Scientist: The target is a dinitrogenase iron-molybdenum cofactor biosynthesis domain-containing protein from unclassified Syntrophaceae, possibly just one domain of it.

Target sequence: MRRIAVCQLAGRIAPLYDTTPEFVVFSIDDKGRVLERWTLNVGSMTSAEQTAMLGQLGVELVICGGAKQECQCHLREHNIRFIDNVIGNVEDAVARCLEGNLRSGEVIN

Starting 64-residue minibinder: SEEEEEEEEELLELLELIVEKEIKDYYEEMGKENDPNYIKFKNLFIEEAKFIIKILKEEIKKKQ

Co-folded model of the target and the binder:
Amino acid sequence: MRRIAVCQLAGRIAPLYDTTPEFVVFSIDDKGRVLERWTLNVGSMTSAEQTAMLGQLGVELVICGGAKQECQCHLREHNIRFIDNVIGNVEDAVARCLEGNLRSGEVIN
Amino acid sequence: SEEEEEEEEELLELLELIVEKEIKDYYEEMGKENDPNYIKFKNLFIEEAKFIIKILKEEIKKKQ
Repeated sequence: MRRIAVCQLAGRIAPLYDTTPEFVVFSIDDKGRVLERWTLNVGSMTSAEQTAMLGQLGVELVICGGAKQECQCHLREHNIRFIDNVIGNVEDAVARCLEGNLRSGEVIN
Repeated sequence: SEEEEEEEEELLELLELIVEKEIKDYYEEMGKENDPNYIKFKNLFIEEAKFIIKILKEEIKKKQ
């Protein structure tokens, strides 16, 4: 089982990683099927705290909007990969990610 | 109430300005402010933030 977290604001990918109010966490099986989908509220946390929590949850990949260098360093310290500068709906981004078709800087309509 | 709805909309409008400034500052901190492709992405992100605020305003009106 693998976990992916997506920064979310109003069903869209939050524009900034460090100010995202929540993550949607997806648990994925070996065949790319979504086993679990739930929301993690992080609005009261620093970016270091939210990244540490994702690490404790076993998140291996973050899909986000802008992530400044300090935030990228936090993700790397916890061995969390990231796809940044994504614009679009959370569900559409995850679908593309599971198909292997999501890249940093992608605008999803 | 109508007063509560107006206050929420005013707060969302203020939030829109704050988020726009944060996005601008964010792209300047990346040190790529002179790259035409980054300027394009910055503007797209500002428009996305405005779109999200519009969605939130509509959700508030639906609850009323």

How does the binder sit?

Colleague: All structures and binding effects here are computed predictions, not experimental findings. Two helices meet the target. On the first, Glu22 and Ile23 rest against target Leu16, and Tyr27 hydrogen-bonds to target Asn85. Binder Tyr26 lies along the target loop from Gly66 to Lys68, hydrogen-bonding to the Ala67 backbone.

On the second helix, Phe41 touches target Gly105, and Phe45 nestles among target Pro15, Gly65, Asn85 and Ile87. Binder Glu48, Phe51, Ile52 and Ile55 surround target Arg12, with Glu48 forming a salt bridge. Ile52 also reaches target Leu9 and Pro15, while binder Leu56 meets target Ala10.

Scientist: Does A49I reduce binding to the target?

Colleague: No, it is predicted to increase it. Alanine at this second-helix position only grazes target Pro15, whereas isoleucine packs against the ring, probably filling spare room with nonpolar surface. This variant becomes the current lead.

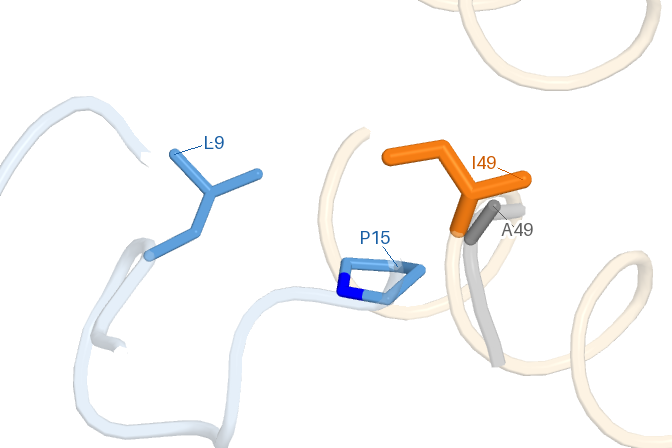
A49I near target Leu9 and Pro15, with the old side chain gray, the new one orange and target residues blue. Throughout, dashed lines are the polar contacts of just the one model drawn; the text counts only contacts that most of the models share.

Scientist: Would the E48D variant hurt the binder's grip?

Colleague: Yes, it is expected to weaken binding. Aspartate keeps the charge on a shorter side chain, and still forms the salt bridge with target Arg12 and touches Ile87. The contacts don't explain the drop. Glu48 stays for now.

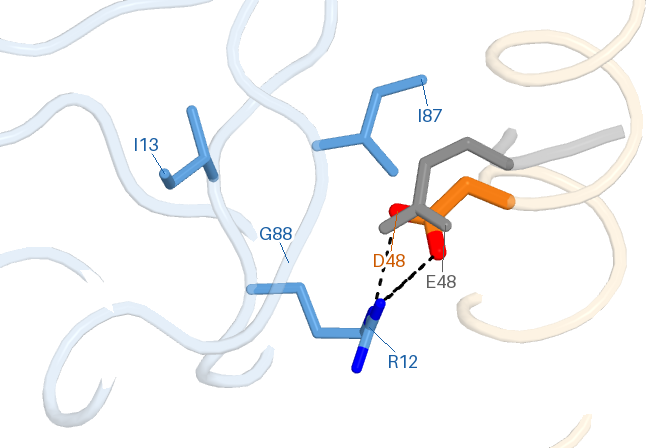
E48D near target Arg12 and Ile87.

Scientist: With F41M and F51L, would the binder hold on more firmly?

Colleague: Yes, more firmly, in the model. On the second helix, flexible Met41 meets target Asn85, where phenylalanine met Gly105. Leu51 keeps the contact with target Arg12, and binder Glu48 now packs against that arginine too. Neither site seems to need an aromatic ring, though the credit can't be divided. Both replacements join the current lead.

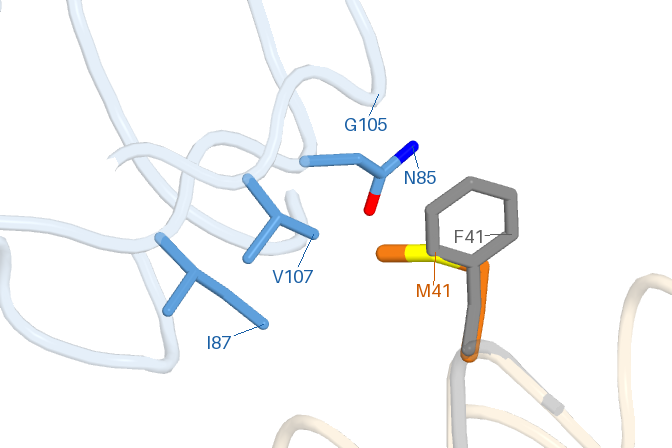
F41M among target Asn85, Ile87, Gly105 and Val107.

Scientist: What are E22D, E29K and F45V likely to do to binding?

Colleague: Likely diminish it greatly. In the current lead, first-helix Glu22 hydrogen-bonds to target Thr19 and Glu29 pairs with target Lys68. The shorter Asp22 loses its bond, and Lys29 reverses the charge and loses the salt bridge. Val45 keeps only target Ile87 from phenylalanine's pocket. Any of these losses could matter, and none of the replacements is kept.

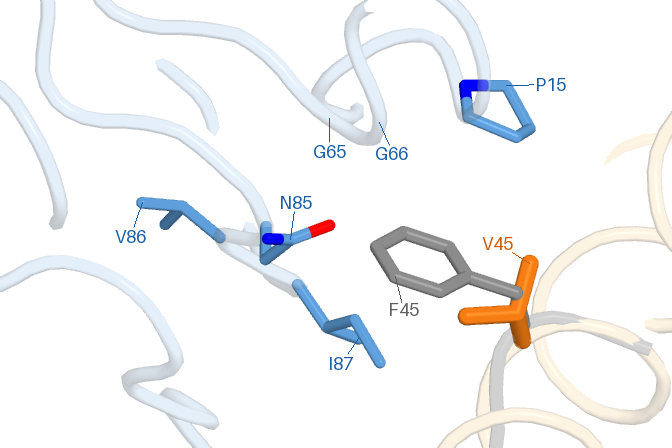
F45V near target Pro15, Gly65, Asn85 and Ile87.

Scientist: Do Y26H and F45Y reduce the binder's affinity?

Colleague: Yes, predicted affinity decreases. His26 still lies along the target loop but lacks tyrosine's hydrogen bond to the Ala67 backbone, and binder Glu29 loses its salt bridge. Tyr45 keeps phenylalanine's contacts and adds a bond to the target Val86 backbone. That gain may not offset the first helix's losses, so the current lead stands.

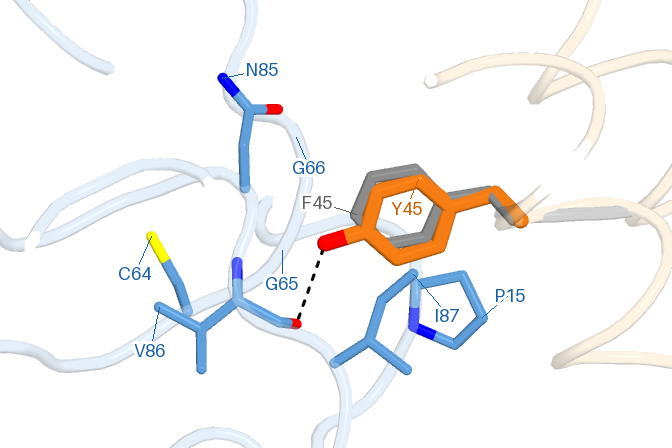
F45Y near target Pro15, Gly65, Asn85, Val86 and Ile87.

Scientist: Does F45H alone reduce binding?

Colleague: Yes, the prediction is that it does. Histidine keeps target Asn85 and Ile87 but loses Pro15 and Gly65. The smaller, more polar ring seems to span this pocket less fully, and Phe45 stays.

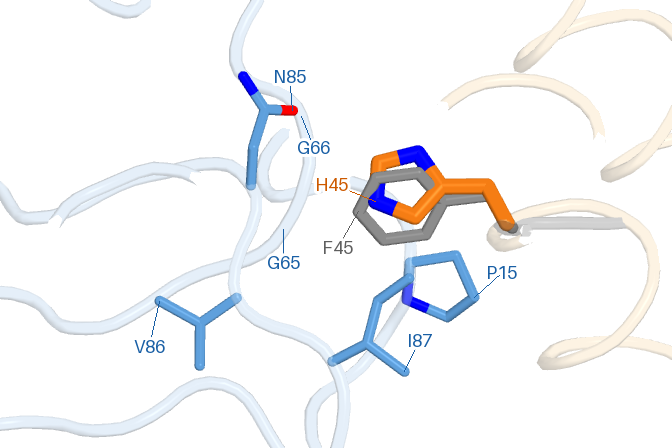
F45H near target Pro15, Gly65, Asn85 and Ile87.

Scientist: Would E5K hurt the grip?

Colleague: No, modelled binding holds about steady. Neither glutamate nor lysine makes a lasting target contact from this spot early in the first helix, which probably explains why the charge reversal matters little. It isn't carried forward.

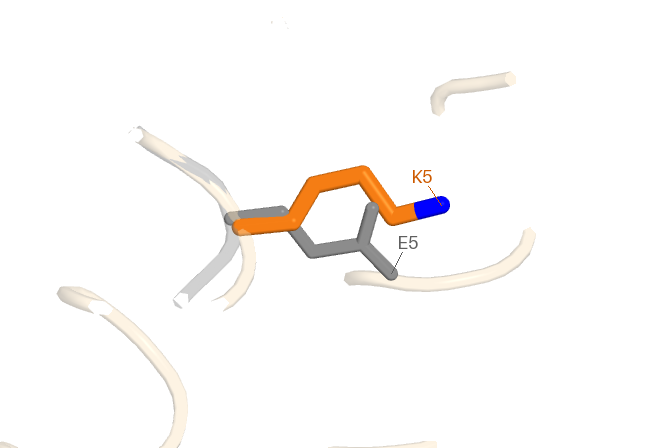
E5K, with no target residue close enough to be drawn.

Scientist: With E48D and I52F, would the binder hold on more firmly?

Colleague: No, far less firmly, according to the prediction. Asp48 keeps the salt bridge to target Arg12, but Phe52 loses isoleucine's hold on target Leu9, Arg12 and Pro15. The binder shifts, and its Tyr26 hydrogen bond and Glu29 salt bridge go too. The bulky ring may not fit, although it isn't tested alone. Both replacements are dropped.

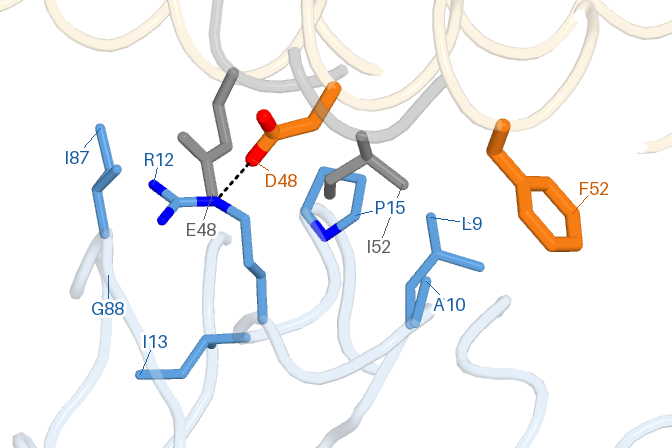
E48D and I52F near target Leu9, Arg12, Pro15 and Ile87.

Scientist: What are L14I, V19L and E22Q likely to do?

Colleague: Likely enhance binding. All lie on the first helix. Position 14 has no steady contact either way, and Leu19 brushes target Leu9 where valine brushed Pro15. Neutral Gln22 has glutamate's length, keeps the hydrogen bond to target Thr19 and adds packing against it. That may help, even as binder Glu48 and Leu51 lose packing on target Arg12, but no replacement is isolated. All three enter the current lead.

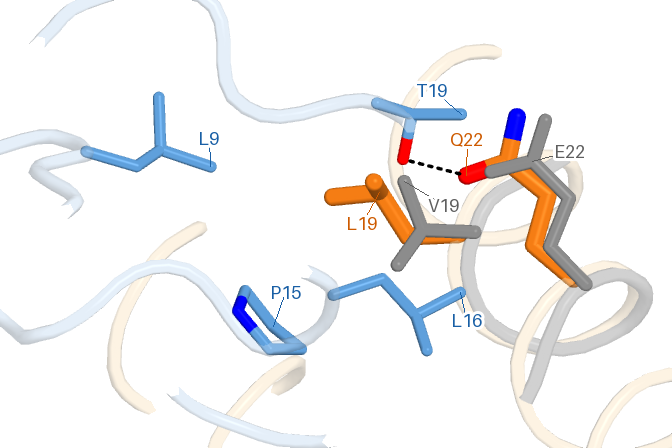
E22Q and V19L near target Leu9, Pro15, Leu16 and Thr19.

Scientist: Do L19M, I23P and F45Y reduce affinity?

Colleague: Yes, computed affinity falls sharply. Met19 only skims target Leu9, as leucine does. Ile23 sits against target Pro15 and Leu16, but Pro23 merely grazes Leu16. Proline also lacks the backbone NH a helix relies on, making it a plausible culprit. Tyr45 gains a hydrogen bond to the target Gly66 backbone and loses Asn85. The current lead stays.

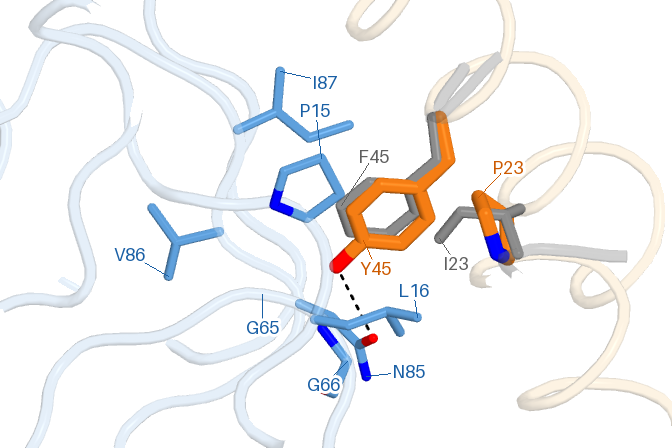
F45Y and I23P near target Pro15, Leu16, Gly66 and Asn85.

Scientist: Do I52V and L56V reduce binding?

Colleague: Yes, a large reduction is predicted. Both shorten nonpolar side chains on the second helix. Val52 keeps target Leu9 and Pro15 but loses Arg12, and Val56 no longer reaches target Ala10. The binder moves, and its Gln22 leaves target Thr19. Reach appears to matter at this end, and neither replacement is kept.

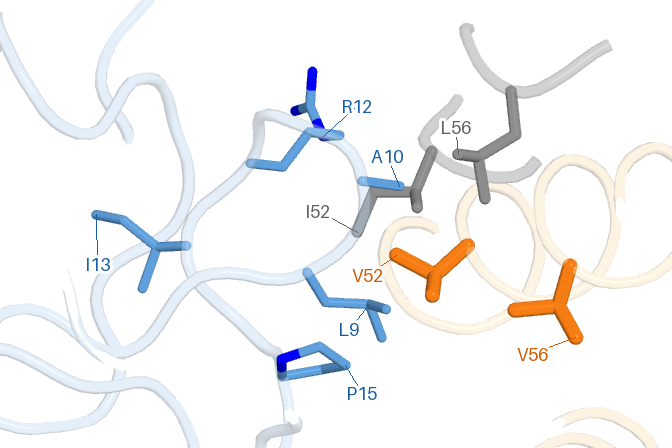
I52V and L56V near target Leu9, Ala10, Arg12 and Pro15.

Scientist: Would F45L, L51F and I55V hurt the grip?

Colleague: Yes, they are expected to weaken it. Leu45 loses target Pro15 and Gly65. Phe51 lies against target Arg12 more fully than leucine does, but Val55 trades Arg12 for Ala10. The binder again shifts and loses the Gln22 bond to target Thr19. The smaller side chains may let it slip, and this variant is set aside.

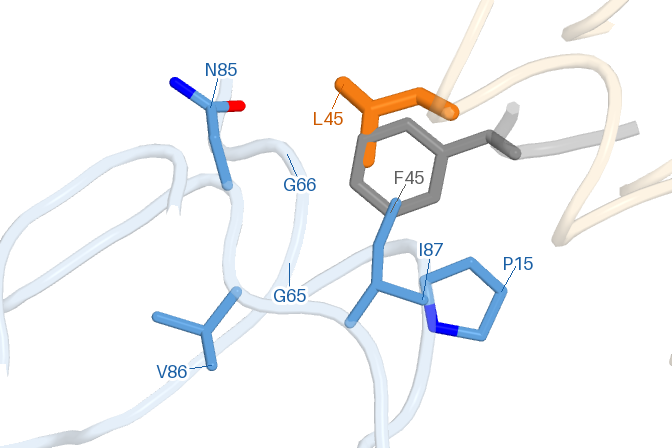
F45L near target Pro15, Gly65, Asn85 and Ile87.

Scientist: With L17E, Y38N and E48D, would the binder hold on more firmly?

Colleague: Yes, a firmer hold is predicted. Position 17 on the first helix and 38 on the second make no steady target contact, before or after. Asp48 keeps the salt bridge and the contact with target Ile87, and both it and binder Leu51 now pack against target Arg12. Since E48D alone fared worse earlier, the gain may come from its companions or the changed background. All three join the current lead.

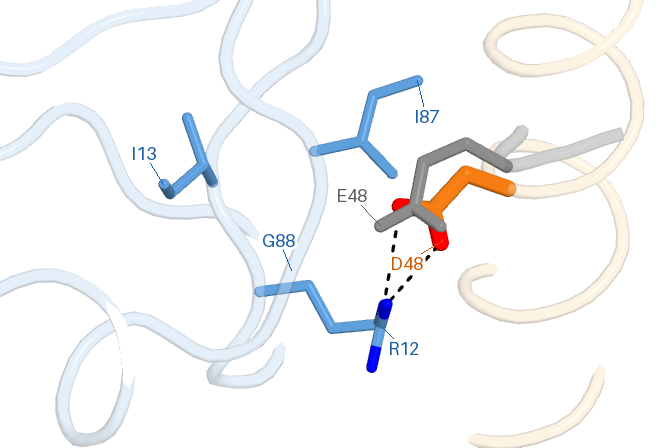
E48D beside target Arg12 and Ile87.

Scientist: What are L44M and I52M likely to do?

Colleague: Likely diminish binding considerably. On the second helix, Met44 settles against target Val107, which leucine only brushes. Met52 keeps isoleucine's partners and adds target Ala10. However, binder Ile23 loses target Pro15 and Leu16, and Gln22 loses its packing on target Thr19. The longer side chains may unseat the first helix, so neither is kept.

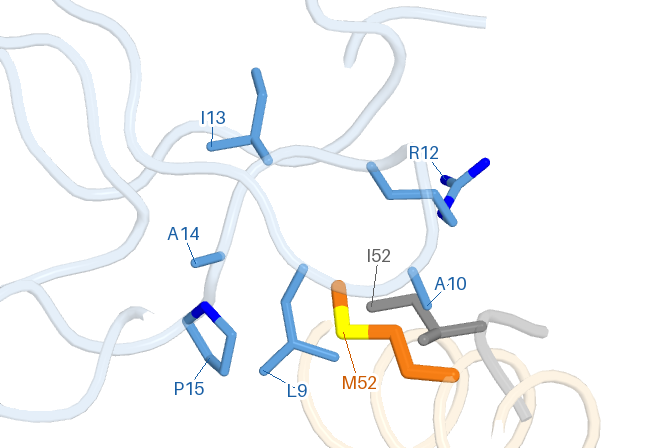
I52M near target Leu9, Ala10, Arg12 and Pro15.

Scientist: Does F45H reduce affinity in this current lead?

Colleague: Yes, predicted affinity drops steeply. Phenylalanine bridges target Pro15, Gly65, Asn85 and Ile87, but with histidine the model finds no reliable binding arrangement, so there are no new contacts to interpret. Phe45 remains.

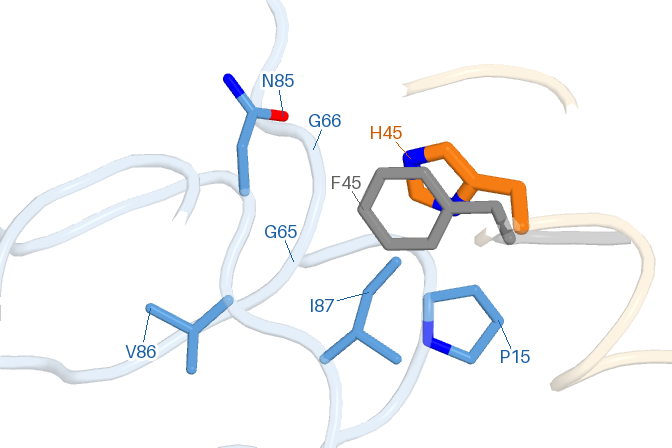
F45H with target Pro15, Gly65, Asn85 and Ile87.

Scientist: Do E9I, E10K and Y27F reduce binding?

Colleague: No, binding is predicted to hold. Binder positions 9 and 10 have no steady target contact with either side chain. Tyr27 only brushes target Asn85 by now, so its hydroxyl probably contributes little. Phe27 loses that touch, while binder Tyr26 gains a hydrogen bond to Asn85. The current lead is unchanged.

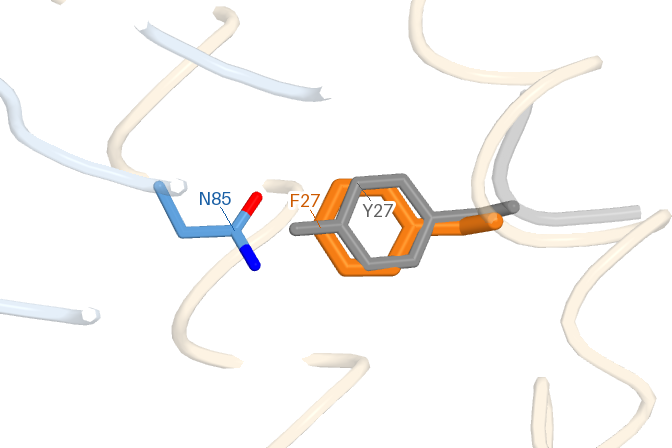
Y27F near target Asn85.

Scientist: Would L11K with F45H hurt the grip?

Colleague: No, modelled binding stays about level. First-helix position 11 makes no lasting contact as leucine or lysine, and His45 keeps only target Ile87. Binder Tyr26 gains a bond to target Asn85, but the contacts don't explain why histidine is tolerated here when it fares so poorly alone. Neither replacement is kept.

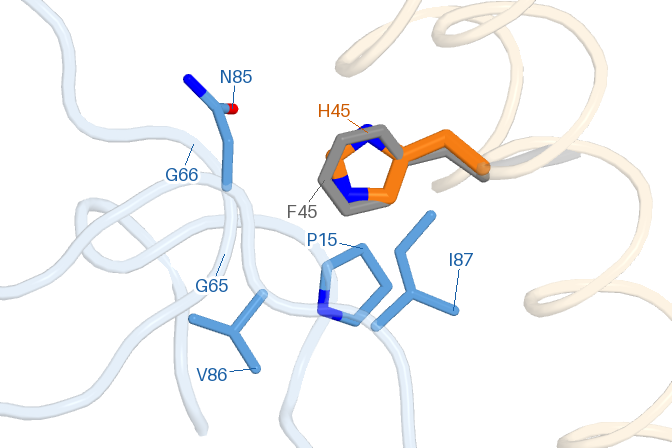
F45H beside target Pro15, Gly65, Asn85 and Ile87.

Scientist: Which design comes out best overall?

Colleague: The one carrying L14I, L17E, V19L, E22Q, Y38N, F41M, E48D, A49I and F51L. It is predicted to bind far better than the start, with a confidently modelled interface.

Final sequence: SEEEEEEEEELLEILEEILEKQIKDYYEEMGKENDPNNIKMKNLFIEDIKLIIKILKEEIKKKQ

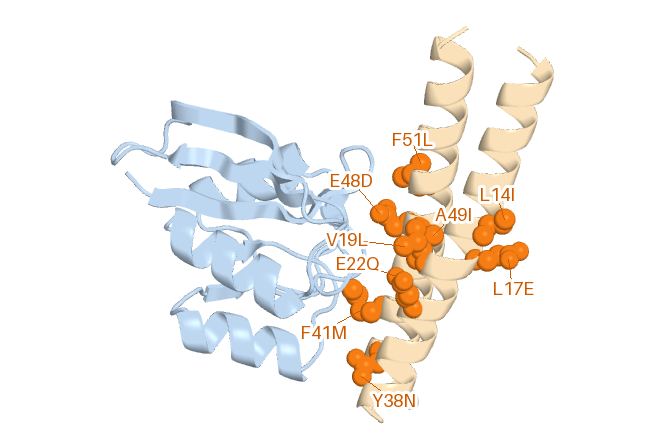
The final complex, with the target pale blue, the binder pale orange and side chains that differ from the start as orange spheres.

Scientist: So what does this target want from a binder?

Colleague: The predictions favor a nonpolar center around target Pro15, made of binder Ile23, Phe45, Ile49 and Ile52, with Leu56 reaching target Ala10. Ile49 is the only gain shown by a lone replacement. Around target Arg12, they favor nonpolar Leu51 and Ile55 plus an acid at binder position 48, whose best length seems to depend on context. Along the first helix, the favored design has Gln22 hydrogen-bonding to target Thr19, Tyr26 bonding to the target Ala67 backbone, and Glu29 pairing with target Lys68.

They argue for caution with proline at binder position 23, a positive charge at 29, and shorter side chains at 55 and 56, though each appears only in combination. No variant replacing Phe45 improves predicted binding, and every variant replacing Ile52 is predicted to bind far worse. Above all, avoid gaining a local contact at the cost of how the two helices sit on the target.